# Mutating a nanobody against a GIY-YIG domain-containing protein

Our target was a GIY-YIG domain-containing protein from the Terrabacteria group: MNDQVRRKELRAQYKQTHPEAGVYRIINHENSKVLLSSSPNLASVRNRLAFAKSTNSPGALDQRLRDDIRRFGIDAFSLEILEVLETKPEMTPAEIRDDLAVLEELWRERQDPLLLY

Our starting binder was this nanobody: QVQLVESGGGLVQAGGSLRLSCAASGYTDSIIIMGWFRQAPGKEREGVAAMSVEKGYTLYADSVKGRFTISRDKGKNTVYLQMDSLKPEDTATYYCAARVRKSPGTPERQWGQGTQVTVSS

Co-folded model of the target and the binder:
């Protein structure tokens, strides 16, 4: 098998079997404040928010949100994916976390600092 | 301290191009992000493009995606903003900005003086 063709096939298989990493924000629609963060597993972030809504419990969510979840209710909050980090099979978990940290800092340039949790 | 000097602004017809430059000097090892903001009269300053120094990741405002390109000379602390397909709504003062590592008594973001870009119909 051609080495270039094999590498392309491995990347496609890897993307199918691995969770997406990326930068996201959780938006409080009552006051427009946002929590900016990143995760190597965006599906996990989606699941934590869905679980919090189904149980009316903020326990798995970032503690910076706790007071406003109590004040405004969990239904005021939503998740927005800002950017998916393209990962490659050769990247280690530490390299993914390093790149996510850099992307998170870039996205912070777009946020109003007065509206950040 | 870091000093930022912009150049390349001017008057251009709609559909035209300009290339802005920003040269950083001083304690440039502290710079982690370089980029461009703009401010039109009566509007808030907004981010246009940014680039991480170490990893080279870039981010653009949606309004300029596909028309503007941020780039950097390797080994230099100079960033460029190539602005193509310019529109009258791109008219603004453009500011170079650098984000530096947090340190006591030093503002985390440093600004240039700004350069005017005017796009006429």
């Amino acid at each position: 098998m051609n080495d270039q063709v094999r590498r392309k096939e491995l990347r496609a298989q890897y993307k199918q079997t691995h969770p997406e990493a990326g930068v996201y924000r959780i938006i409080n629609h009552e006051n427009s404040k946002v929590l900016l963060s990143s995760s190597p597993n965006l599906a996990s972030v989606r699941n934590r928010l869905a679980f919090a809504k189904s149980t009316n419990s903020p326990g798995a969510l970032d503690q910076r949100l706790r007071d406003d979840i109590r004040r405004f209710g969990i239904d005021a909050f939503s998740l927005e994916i800002l950017e998916v980090l393209e990962t490659k099979p050769e990247m280690t978990p530490a390299e993914i976390r390093d790149d996510l940290a850099v992307l998170e800092e870039l996205w912070r340039e777009r946020q109003d600092p007065l509206l950040l949790y | 301290q870091v000093q930022l000097v912009e150049s390349g602004g001017g008057l251009v017809q709609a559909g035209g191009s300009l290339r802005l430059s920003c040269a950083a000097s001083g304690y440039t090892d502290s710079i982690i992000i370089m980029g461009w903001f703009r401010q039109a009269p009566g509007k808030e300053r907004e981010g246009v493009a940014a680039m991480s120094v170490e990893k080279g990741y870039t981010l653009y405002a949606d309004s300029v995606k596909g028309r503007f390109t941020i780039s950097r000379d390797k080994g230099k602390n100079t960033v460029y903003l190539q602005m193509d397909s310019l529109k009258p709504e791109d008219t603004a003062t453009y500011y170079c900005a650098a984000r530096v590592r947090k340190s006591p008594g030093t503002p985390e973001r440093q600004w240039g003086q700004g350069t005017q870009v005017t796009v006429s119909s």

The site was a largely helical surface running from target D98 to R110, plus L85 in a loop. It mixed hydrophobic residues, such as V102, L103, L106 and W107, with acidic ones, including D99, E105 and E109.

Every structure here, and every gain, loss or tie, was computed rather than measured. At each step a script mutated the best binder so far, which we'll call the reference. Numbering runs sequentially along each chain, without an antibody scheme.

## 1. A50N and Y57R

We began in the binder's CDR2. A50 grazed target L106, while Y57 lay against target L85, D99 and L103 and hydrogen-bonded to D99.

The pair ranked lower. N50 met target E109, and R57 formed a salt bridge with target E83 while touching L103 and L106. Those contacts may not have repaid the loss of tyrosine's ring and hydrogen bond.

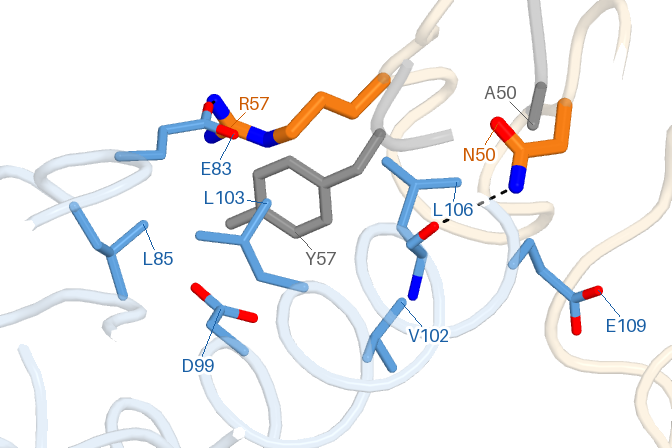
Y57R and A50N near target E83, D99, L103 and E109, with old side chains gray, new ones orange and target residues blue. Here and below, any dashes link polar atoms that lie close in one sampled model; the text goes by what most predictions agree on, which may be fewer bonds.

## 2. S52F and K55N

Also in CDR2, S52 brushed target V102 and L106. K55 rested on target D99 and V102, making a salt bridge with D99.

The result was a large predicted loss, with no reliable binding pose. Asparagine lacks lysine's charge and reach, and phenylalanine may have crowded the helix; either could have been responsible.

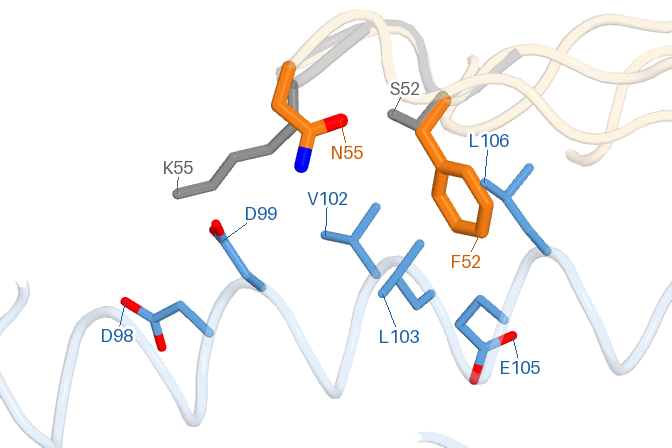
K55N and S52F, overlaid on the earlier pose, near target D99, V102 and L106.

## 3. S52G and L59K

Here the lightly touching S52 lost its side chain, and lysine replaced L59, the CDR2 residue nestled against target L106, W107 and R110.

This design ranked far lower and could not be placed with confidence. A positive charge would seem ill suited to a hydrophobic patch beside an arginine, though glycine might also have loosened the loop.

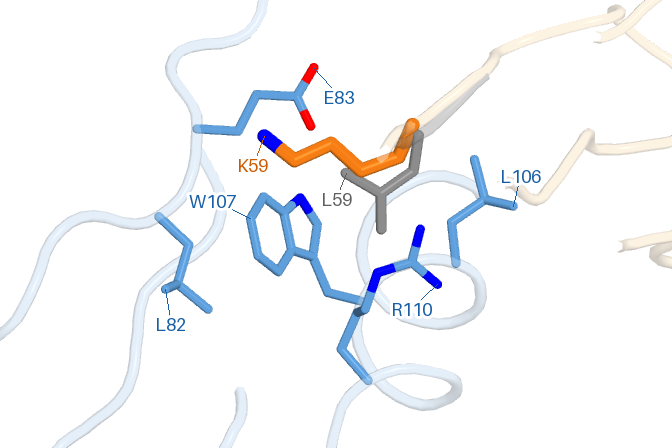
L59K, overlaid on the earlier pose, near target L106, W107 and R110.

## 4. I32E and R99G

I32, in CDR1, had no consistent target contact. Binder R99, in CDR3, formed salt bridges with target E105 and E109 and hydrogen-bonded to E105's backbone, while sitting near the like-charged target R108.

These mutations were predicted to weaken binding. E32 found no steady partner and G99 only skimmed target E109, although binder R109 gained a hydrogen bond to that glutamate's backbone. Removing a positive charge and adding a negative one probably suited this acidic patch poorly.

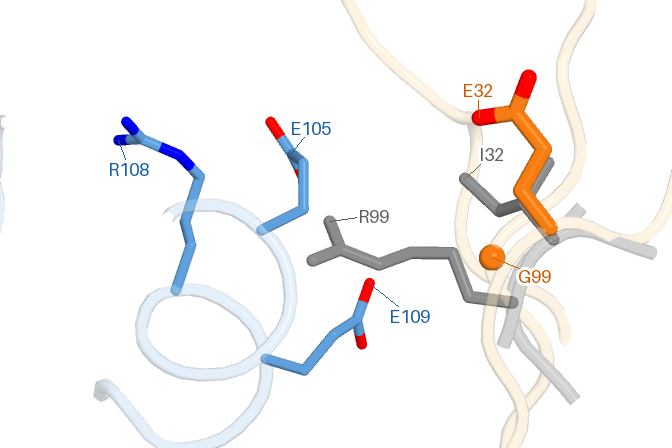
R99G and I32E near target E105, R108 and E109.

## 5. R99Y and R109K

Now both of the CDR3 arginines that paired with target E109 changed, including R99, which also held target E105.

Predicted binding fell sharply, and no dependable pose emerged. Tyrosine cannot make a salt bridge, and lysine keeps the charge but offers fewer hydrogen-bonding options than arginine, so the hold on E109 may have suffered twice.

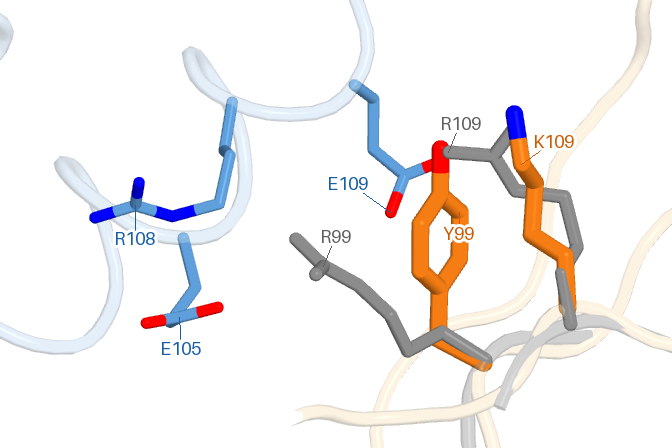
R99Y and R109K, overlaid on the earlier pose, near target E105, R108 and E109.

## 6. S52Q and L59Q

Glutamine went into both CDR2 positions: S52, at the edge of target V102 and L106, and L59, against target L106, W107 and R110.

The variant ranked much lower, its placement uncertain. Putting polar amides against hydrophobic side chains likely carried a cost, since they would give up water without obvious replacement partners.

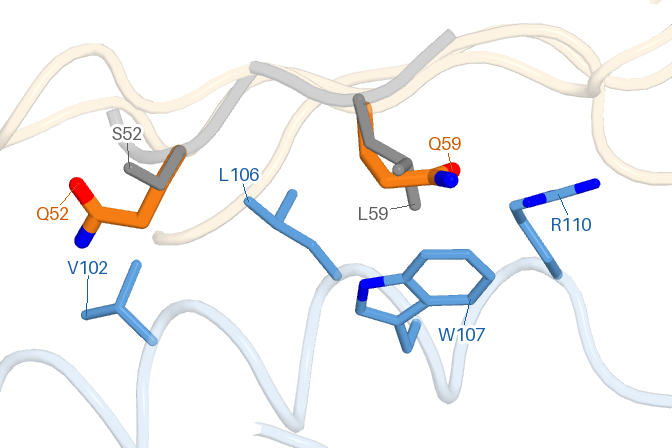
L59Q and S52Q near target V102, L106, W107 and R110.

## 7. S52D and R99L

This step put an acid at S52, beside target V102 and L106, and a leucine at R99, the partner of target E105 and E109.

We saw a steep predicted loss and no trustworthy pose. Leucine could not preserve the salt bridges, and aspartate would have brought negative charge toward an already acidic helix.

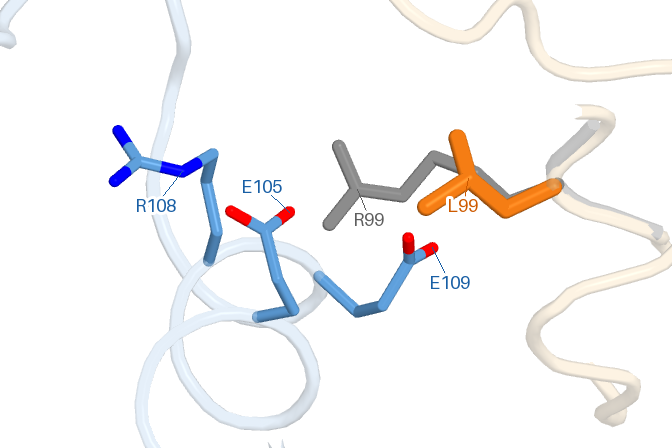
R99L, overlaid on the earlier pose, near target E105, R108 and E109.

## 8. S52E and R99H

The same positions changed again, with glutamate for the serine by target V102 and L106, and histidine for the arginine bridging target E105 and E109.

This too ranked far lower, without a settled pose. Histidine is shorter than arginine and mostly uncharged at neutral pH, so the charge mismatch of step 7 plausibly recurred.

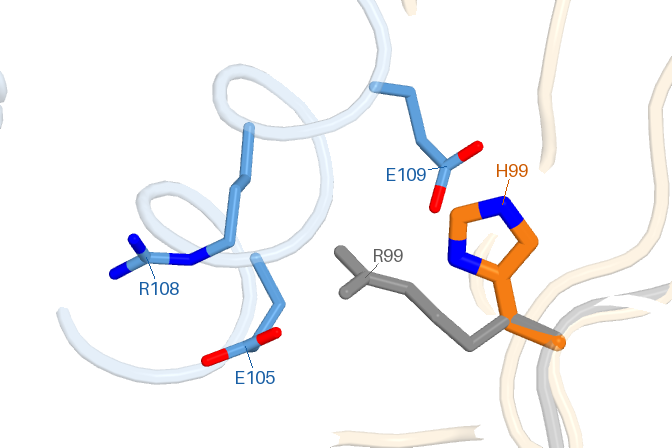
R99H, overlaid on the earlier pose, near target E105, R108 and E109.

## 9. T58A and R99G

T58, in CDR2, made only glancing contact with target L106. Its mutation came with another removal of the R99 side chain that paired with target E105 and E109.

The combination was predicted to weaken binding greatly, leaving the pose in doubt. The missing salt bridges were a likely factor, but R99G had kept a pose in step 4, and the contacts don't explain the difference.

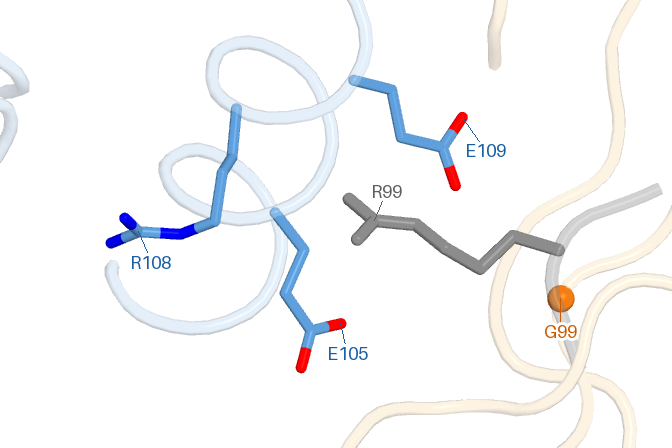
R99G near target E105, R108 and E109.

## 10. S52I and L59Q

Next, isoleucine replaced S52 beside target V102 and L106, and glutamine again replaced L59 on target L106, W107 and R110.

The design ranked far below the reference and had no convincing pose. A hydrophobic residue at 52 thus did not rescue L59Q, and its branched shape may have added crowding.

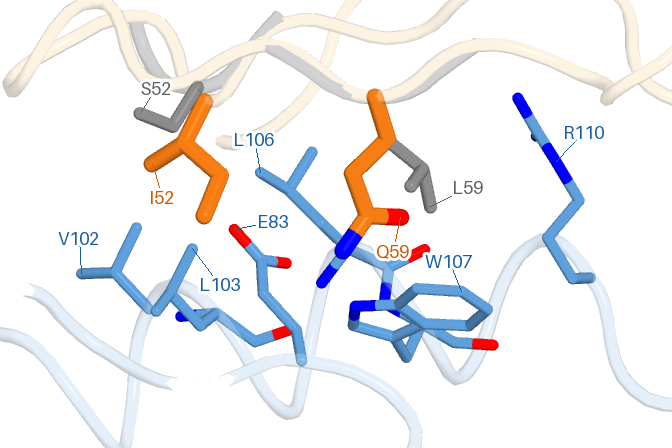
L59Q and S52I, overlaid on the earlier pose, near target V102, L106, W107 and R110.

## 11. S52A and Y57Q

Alanine removed the hydroxyl of S52, near target V102 and L106. Glutamine removed the ring of Y57, which covered target L85, D99 and L103.

That brought a predicted loss, milder than in step 10, though again with an uncertain pose. As in step 1, giving up tyrosine's broad surface and its hydrogen bond to target D99 was a plausible cause.

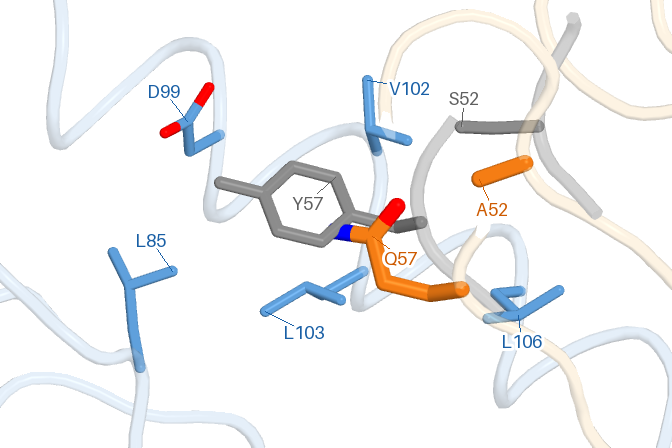
Y57Q and S52A near target L85, D99, V102, L103 and L106.

## 12. A50W and L59N

A50, just reaching target L106, became tryptophan. L59, seated on target L106, W107 and R110, became asparagine.

The ranking dropped a long way, and the binder had no clear placement. Once more a polar residue at 59 accompanied a large loss, although tryptophan might simply have been too big for position 50.

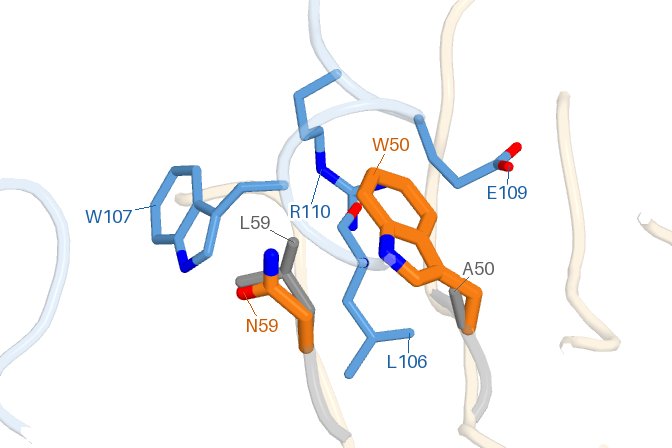
L59N and A50W, overlaid on the earlier pose, near target L106, W107, E109 and R110.

## 13. S52Y and R109V

Tyrosine took the place of S52, next to target V102 and L106, while valine replaced binder R109, a salt-bridge partner of target E109.

The pair was predicted to weaken binding severely and yielded no credible pose. Valine ruled out that salt bridge, and the ring at 52 may have lacked room, as suspected for phenylalanine.

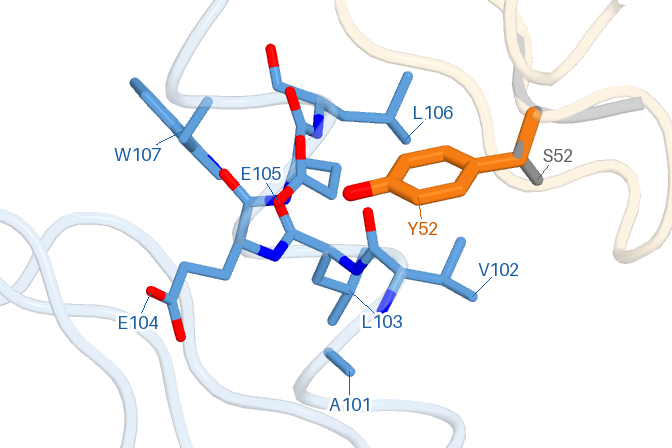
S52Y, overlaid on the earlier pose, near target V102, E105 and L106.

## 14. E54D and T58P

These CDR2 residues contributed little directly: E54 had no steady contact, and T58 just brushed target L106.

The predicted loss was large, and the pose unreliable. Side-chain contacts don't account for that. Proline restricts the backbone and removes its amide hydrogen, so it may have distorted the segment carrying binder Y57 and L59.

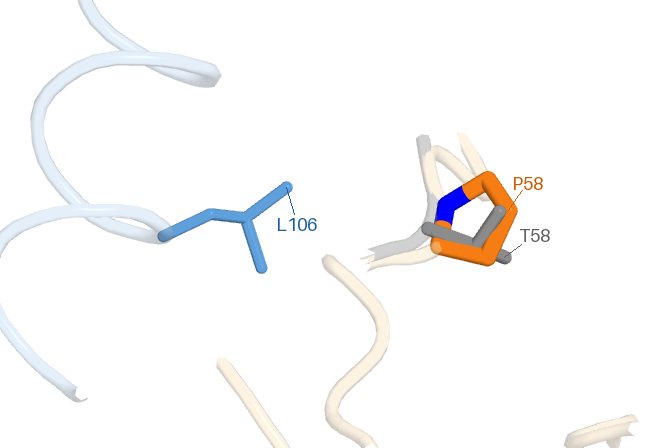
T58P beside target L106.

## 15. I32R and P107S

Neither I32 in CDR1 nor P107 in CDR3 had a consistent contact with the target.

Their replacement was predicted to strengthen binding, and this became the new reference. R32 lay against target E105 and formed a salt bridge with it, while S107 made no steady contact. Binder R99 gave up its own bridge to E105 and no longer sat close to target R108. Sharing the glutamates among more arginines, with less repulsion, probably helped, though an indirect effect of P107S remained possible.

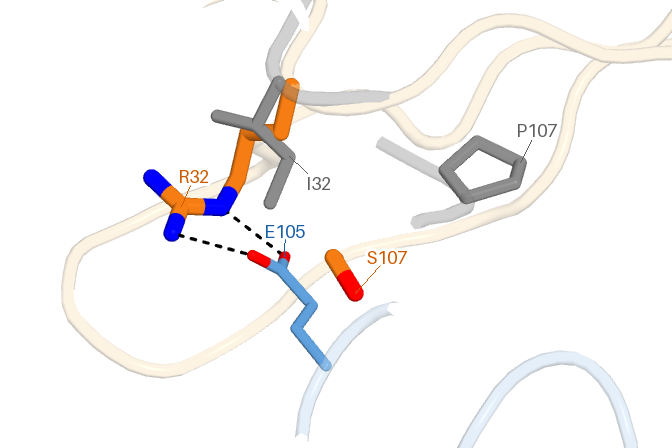
I32R and P107S, with target E105.

## 16. R32W and I33T

In the new reference, R32 paired with target E105, and its CDR1 neighbor I33 pressed against target E105, L106 and E109.

Mutating both ranked far lower, with no well-defined pose. Tryptophan could not keep the salt bridge, and threonine offered a smaller, more polar surface to the helix. Either could have mattered.

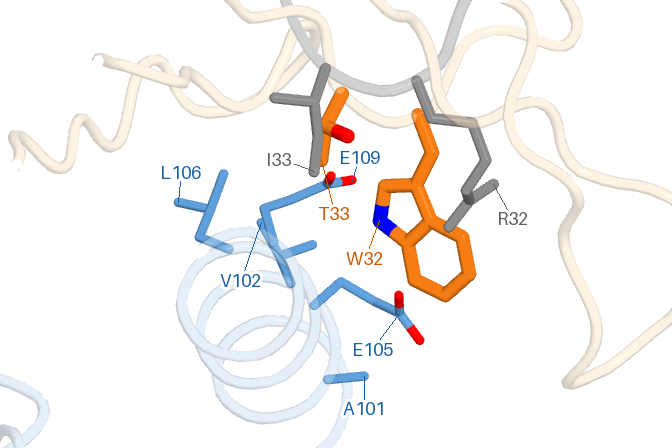
I33T and R32W near target E105, L106 and E109.

## 17. S52A and K102V

S52A returned, at the margin of target V102 and L106. With it came a mutation of binder K102, a CDR3 residue without steady target contact.

This was a predicted gain, and both mutations joined the reference. A52 touched the same two residues just as lightly, and binder V102 had no steady contact either, so the contacts don't explain the improvement. Alanine may have suited its hydrophobic neighbors, or valine may have altered CDR3. Alanine's acceptability here also pointed toward Y57Q as the trouble in step 11.

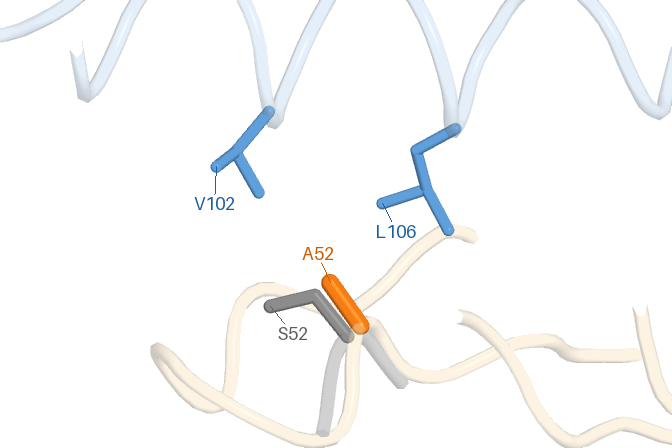
S52A beside target V102 and L106.

## 18. I33R and L59Y

Two hydrophobic contacts changed together: I33, on target E105, L106 and E109, and L59, on target L106, W107 and R110.

The variant ranked much lower and lacked a reliable pose. Despite the nearby glutamates, arginine may have been a poor cover for target L106, and tyrosine may not have fitted leucine's space.

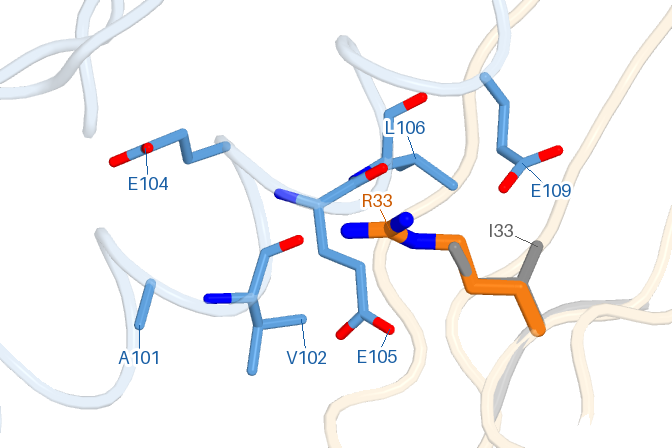
I33R, overlaid on the earlier pose, near target E105, L106 and E109.

## 19. A50M and T58A

A50 and T58 each made only slight contact with target L106.

Predicted binding was essentially unchanged, so the reference stayed. M50 reached target L106 and E109, while A58 still grazed L106. The extra packing apparently added little, or the two mutations offset each other.

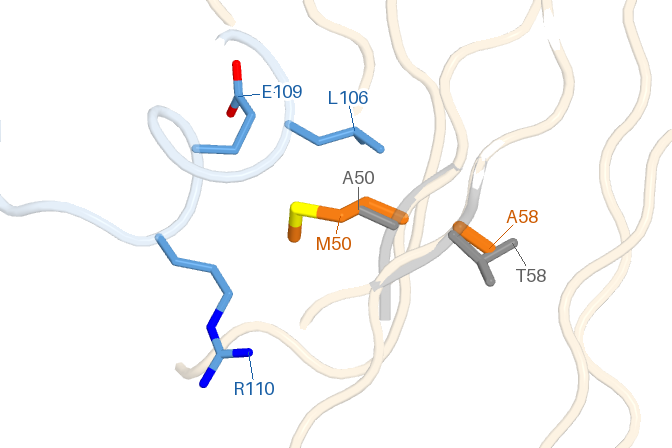
A50M and T58A near target L106, E109 and R110.

## What this target asked of a binder

The best design came from step 17 and carried I32R, S52A, K102V and P107S. It ranked far higher than the start, with a confidently predicted interface.

Here is its sequence: QVQLVESGGGLVQAGGSLRLSCAASGYTDSIRIMGWFRQAPGKEREGVAAMAVEKGYTLYADSVKGRFTISRDKGKNTVYLQMDSLKPEDTATYYCAARVRVSPGTSERQWGQGTQVTVSS

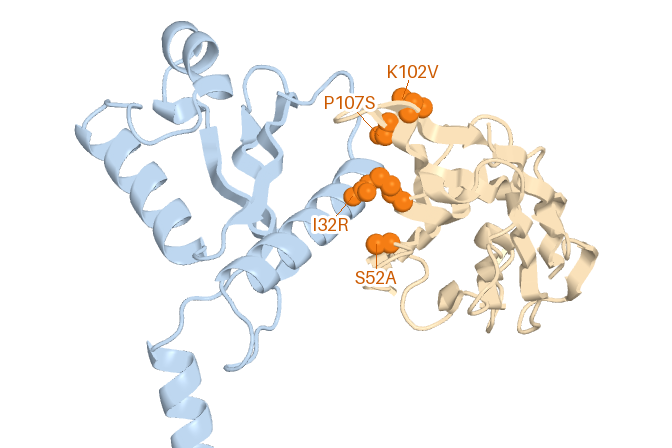
The final complex, with the target pale blue, the binder pale orange and side chains that differ from the start as orange spheres.

The predictions favored a hydrophobic center flanked by positive charges. At the center, binder I33 and L59 covered target L106, with L59 extending to W107 and R110. Binder Y57 spanned target L85 and L103 and hydrogen-bonded to D99, while the backbone of framework Y60 hydrogen-bonded to target R110. Around them, long basic side chains met the target's acids: binder K55 paired with D99, R32 with E105, and both R99 and R109 with E109.

Because mutations came in pairs, the advice for any single position is an inference. The predictions favored keeping those basic residues, aliphatic side chains at binder positions 33 and 59, tyrosine at 57, and a small alanine or serine at 52. They argued against polar replacements over the hydrophobic patch, bulk or negative charge at 52, proline at 58, and stripping positive charge from the face that met the target's glutamates.